The target is a class I SAM-dependent methyltransferase from Lentzea.

Target sequence: MPDSYAGAAEHFDLITKPYWSAIGPALHAILRQAGDGPVVDIGTGTGLGLPTIGEALPAHEIIAIEPSPSLRISLFSRLADHPELAERVTVLPTGVQDAELPPRLGAVVGINMLGHLSPADRAALWSRIAASLAPGAPAVFTLQPPDRPASIPESPFGEAAVGRLRYSASGSAEPSGVDQVTWRVTYRVHDGTNLLSERTMQHQWWTMGEDQLDDELHHAGLRASRRDGLVVAHQQ

Starting nanobody, numbered sequentially rather than by an antibody scheme: EVQLVESGGGVVQPGGSLRLSCVASRITLSNAWNAWYRQTPGNQRDWLATIFPSGGQSYADSVKGRFTVSRDNAKNTVYLQMNSLRPEDTALYYCRDMNLQYWGQGTLVTVSS

All structures and binding outcomes here are computed predictions, and none comes from an experiment.

Problem: Leu100 in the binder's CDR3 rests against Tyr19 and Ala22 on a target helix. What does L100I do?

Solution: Predicted affinity is far lower, so leucine stays. The mutant cannot be placed reliably on the target. Isoleucine is just as hydrophobic but branches nearer the backbone, which suggests that shape matters here.

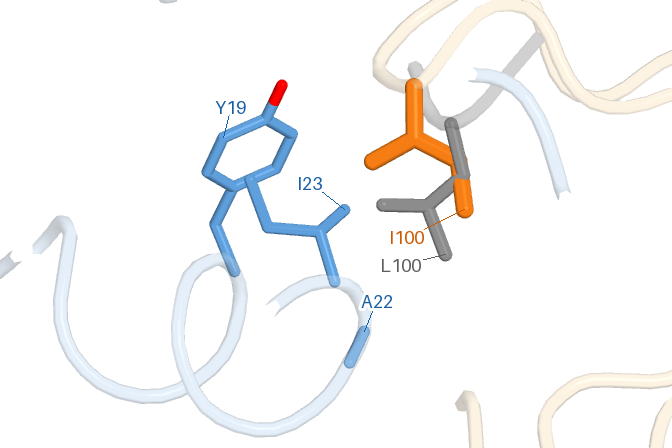
L100I beside target Tyr19, Ala22 and Ile23, with the old side chain gray, the new one orange and target residues blue. Each close-up shows one of several predicted models, with close polar atoms joined by dashes; the discussion ignores those that don't recur across predictions.

Problem: Ser54 in CDR2 lies against target Ser155. What happens when S54G removes its side chain?

Solution: The mutant has higher predicted affinity and becomes the parent sequence, on which further edits are made. Gly54 only grazes target Pro156, so the contacts do not explain the gain. Glycine may relieve crowding or let the loop turn more easily.

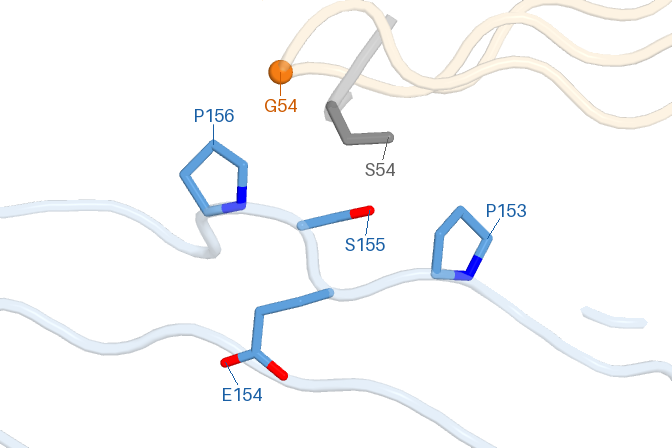
S54G beside target Pro153, Glu154, Ser155 and Pro156.

Problem: Gln101 in CDR3 contacts target Leu143. How does the shorter amide of Q101N compare?

Solution: Predicted affinity is about the same, and the edit is not kept. Asn101 hydrogen-bonds to target Glu210 and to the backbone of target Gly229, against which it also rests. Elsewhere, binder Gln44 settles against target Asp211. The new bonds may only repay the cost of taking polar groups out of water.

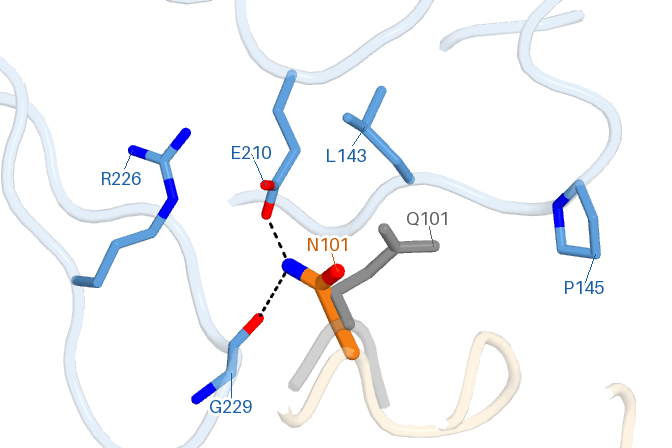
Q101N among target Leu143, Glu210 and Gly229.

Problem: Arg96 in CDR3 forms a salt bridge with Asp147 in a target loop. What follows from R96H?

Solution: Predicted affinity falls far below that of the parent sequence, which keeps arginine. No dependable bound arrangement emerges. Histidine is shorter and mostly uncharged at neutral pH, so it probably cannot maintain the salt bridge.

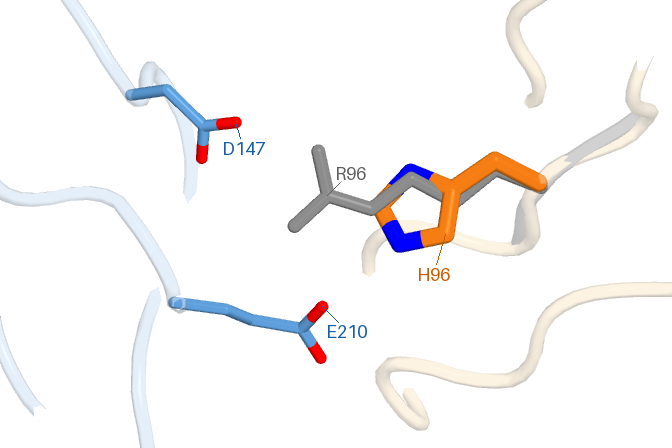
R96H laid onto the pose of the parent sequence, with target Asp147 and Glu210.

Problem: Phe52 in CDR2 sits against target Ile152 and Pro153. What is the effect of adding a hydroxyl with F52Y?

Solution: Predicted affinity is higher, and F52Y joins S54G in the parent sequence. Tyr52 touches the same nonpolar residues, so no new contact accounts for the improvement. Perhaps the ring preserves the fit while the hydroxyl suits a partly exposed position.

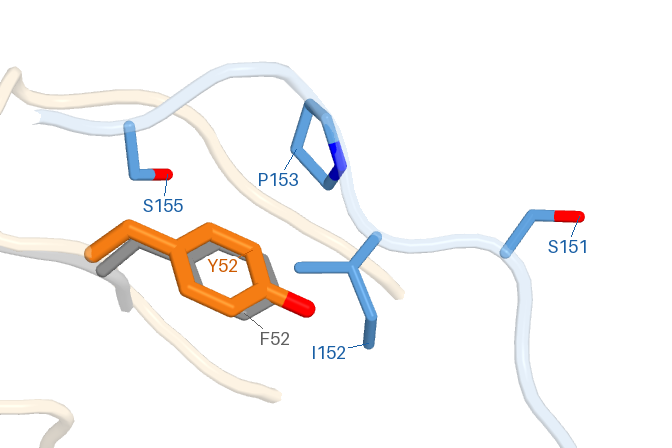
F52Y with target Ser151, Ile152, Pro153 and Ser155.

Problem: With Tyr52 in place, binder Gln101 only brushes target Leu143, Glu210 and Gly229. How does Q101N fare in this setting?

Solution: Again predicted affinity hardly moves, and glutamine remains. Asn101 makes the same hydrogen bonds to target Glu210 and the Gly229 backbone, and binder Gln44 gains one to target Asp211. Extra hydrogen bonds need not mean tighter predicted binding.

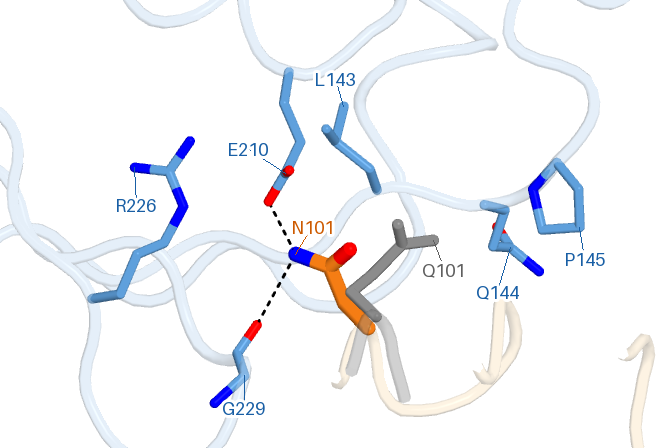
Q101N with target Leu143, Gln144, Glu210 and Gly229.

Problem: Tyr102 in CDR3 leans on target Asp228 and hydrogen-bonds to its backbone. What happens when Y102F takes away the hydroxyl?

Solution: The mutant is about level with the parent sequence in predicted affinity and is not carried forward. Phe102 still lies against target Asp228 but loses the hydrogen bond, which apparently contributes little.

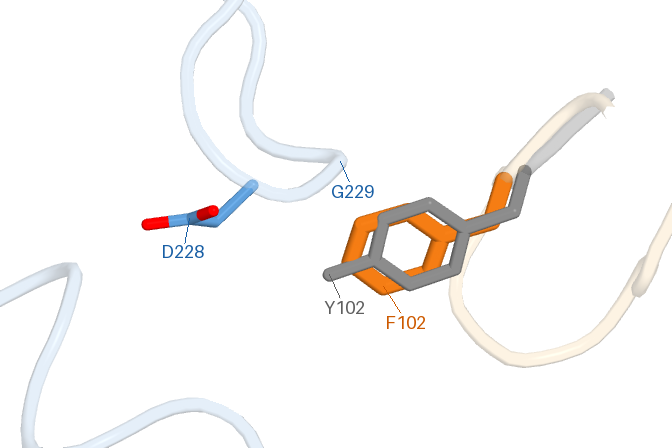
Y102F next to target Asp228 and Gly229.

Problem: Trp33 in CDR1 nestles against target Pro145, Ile152 and Trp183. How does the design respond to W33D?

Solution: Predicted affinity is much lower, and tryptophan is retained. The mutant's position on the target is uncertain. A small, charged aspartate would probably leave this hydrophobic patch uncovered and be costly to bury.

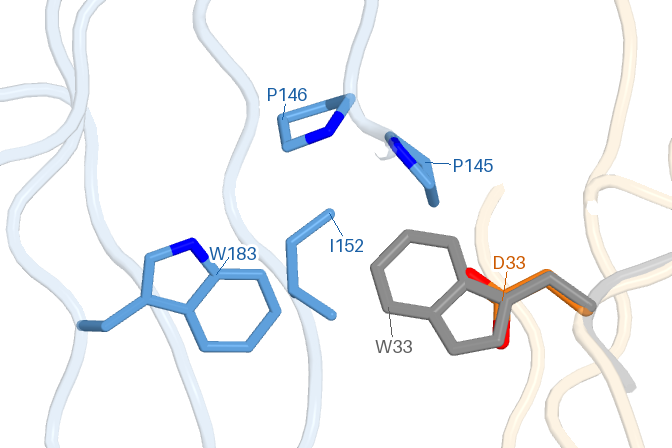
W33D laid onto the pose of the parent sequence, with target Pro145, Ile152 and Trp183.

Problem: Binder Tyr102 still meets target Asp228 through both packing and a hydrogen bond. What does Y102T, which replaces the ring with a small polar side chain, do?

Solution: There is little change in predicted affinity, so the parent sequence keeps tyrosine. Thr102 makes no lasting contact with the target. Taken with Y102F, this suggests that neither the hydrogen bond nor the ring bears much of the load.

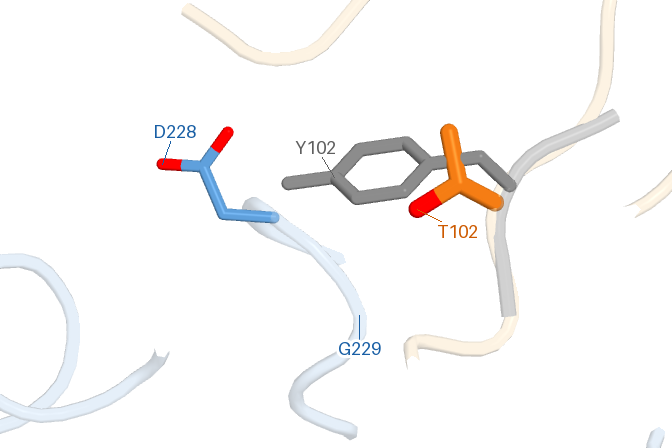
Y102T next to target Asp228 and Gly229.

Problem: Gly54 in CDR2 is in faint contact with target Pro156. What comes of giving it a side chain with G54T?

Solution: A far lower predicted affinity leaves glycine in place. The mutant has no trustworthy bound structure to inspect. Glycine outperforms serine here and branched threonine does very poorly, a pattern consistent with tight space or a backbone turn that favors glycine.

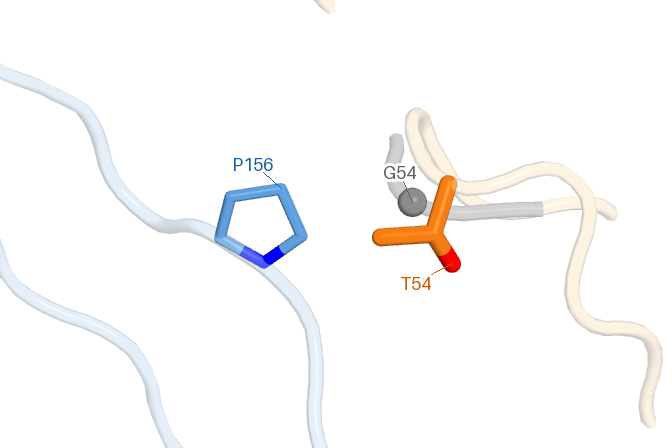
G54T near target Pro156.

Problem: Binder Trp33 covers target Pro145, Ile152 and Trp183. How does W33K, with its long, positively charged side chain, compare?

Solution: Predicted affinity drops steeply, and the edit is discarded. No convincing binding mode is found. Both charges fare badly at this position, which points to a need for tryptophan's broad nonpolar face.

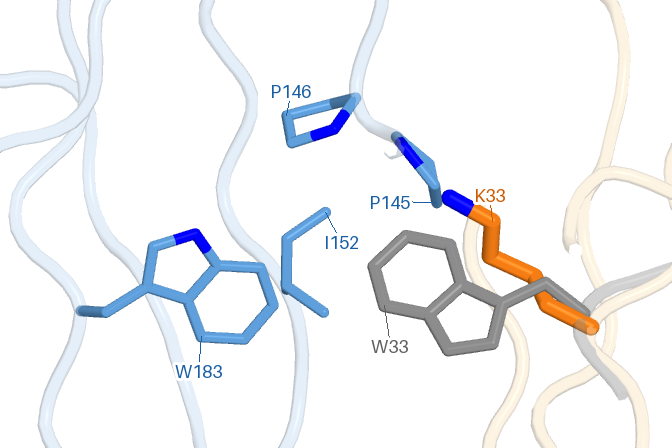
W33K laid onto the pose of the parent sequence, with target Pro145, Ile152 and Trp183.

Problem: Binder Arg96 pairs with the negative charge of target Asp147. What happens when R96N puts a neutral amide there?

Solution: The mutant is far lower in predicted affinity, so arginine stays. Its placement on the target is unresolved. Asparagine, like histidine, can form hydrogen bonds, so the likely missing ingredients are arginine's charge and reach.

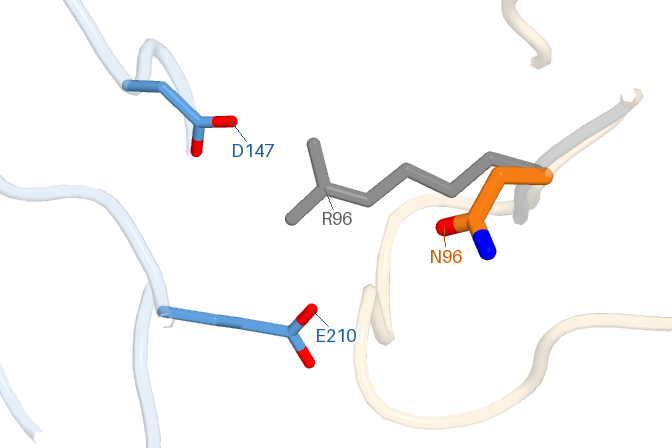
R96N laid onto the pose of the parent sequence, with target Asp147 and Glu210.

Problem: Gly56 in CDR2 lightly touches target Pro153. What is the result of G56P?

Solution: Predicted affinity rises, and G56P enters the parent sequence. Pro56 now sits snugly against target Pro153. Its ring adds nonpolar surface and may also stiffen the loop in a shape suited to binding.

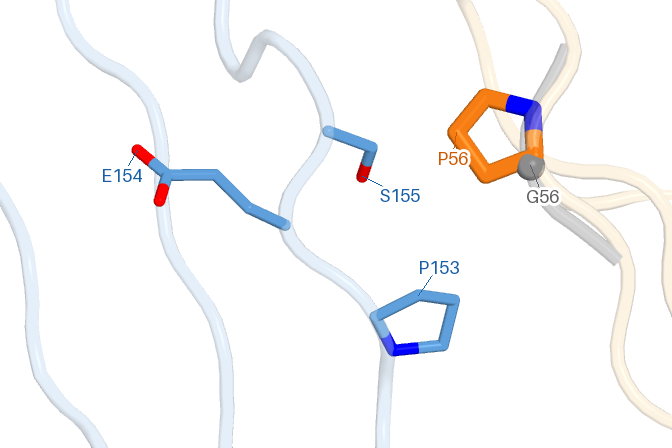
G56P beside target Pro153, Glu154 and Ser155.

Problem: In this new parent sequence, Trp33 still contacts target Pro145, Ile152 and Trp183. How does W33V, a smaller hydrophobic replacement, perform?

Solution: Predicted affinity is far lower, and the parent sequence is unchanged. Val33 reaches target Pro145 but loses Ile152 and Trp183. Binder Pro56 gains contact with target Ser155, and binder Gln101 with target Leu143, without making up the loss. Hydrophobic character alone seems insufficient, and the side chain probably has to span the patch.

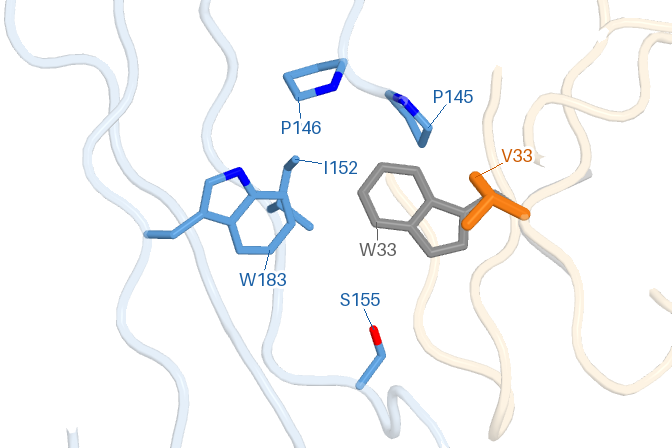
W33V with target Pro145, Ile152, Ser155 and Trp183.

The best design carries S54G, F52Y and G56P, all in CDR2. Its predicted affinity is far higher than that of the starting nanobody, and its interface is modelled with confidence.

Final sequence: EVQLVESGGGVVQPGGSLRLSCVASRITLSNAWNAWYRQTPGNQRDWLATIYPGGPQSYADSVKGRFTVSRDNAKNTVYLQMNSLRPEDTALYYCRDMNLQYWGQGTLVTVSS

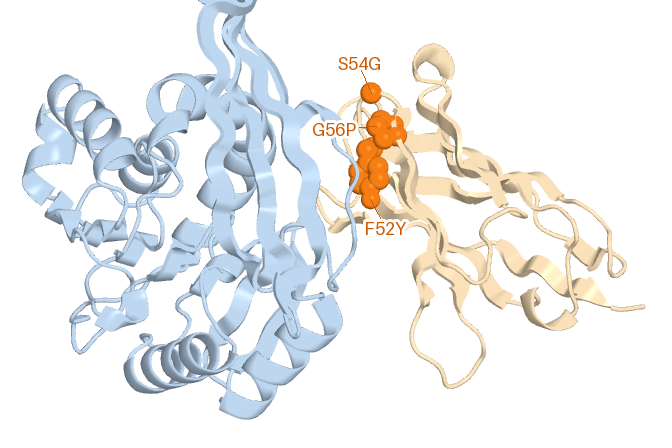
The whole final complex, with the target pale blue, the binder pale orange and the side chains changed by F52Y, S54G and G56P as orange spheres.

Against this target, the predictions favor a binder with a large aromatic Trp33 across target Pro145, Ile152 and Trp183, a long, positive Arg96 paired with target Asp147, and Leu100 fitted against target Tyr19 and Ala22. In CDR2 they favor Tyr52 on target Ile152 and Pro153, no side chain at position 54, and Pro56 against target Pro153.

The modelled interface also includes hydrogen bonds from binder Tyr37 to target Asp147 and from binder Trp103 to target Glu210, along with binder Met98 against target Pro145, although no mutant tests their importance. Binder positions 101 and 102 tolerate the replacements tried but gain nothing from them. The choices to avoid, by these predictions, are small or charged residues at binder position 33, shorter neutral ones at 96, and the β-branched threonine at 54 and isoleucine at 100.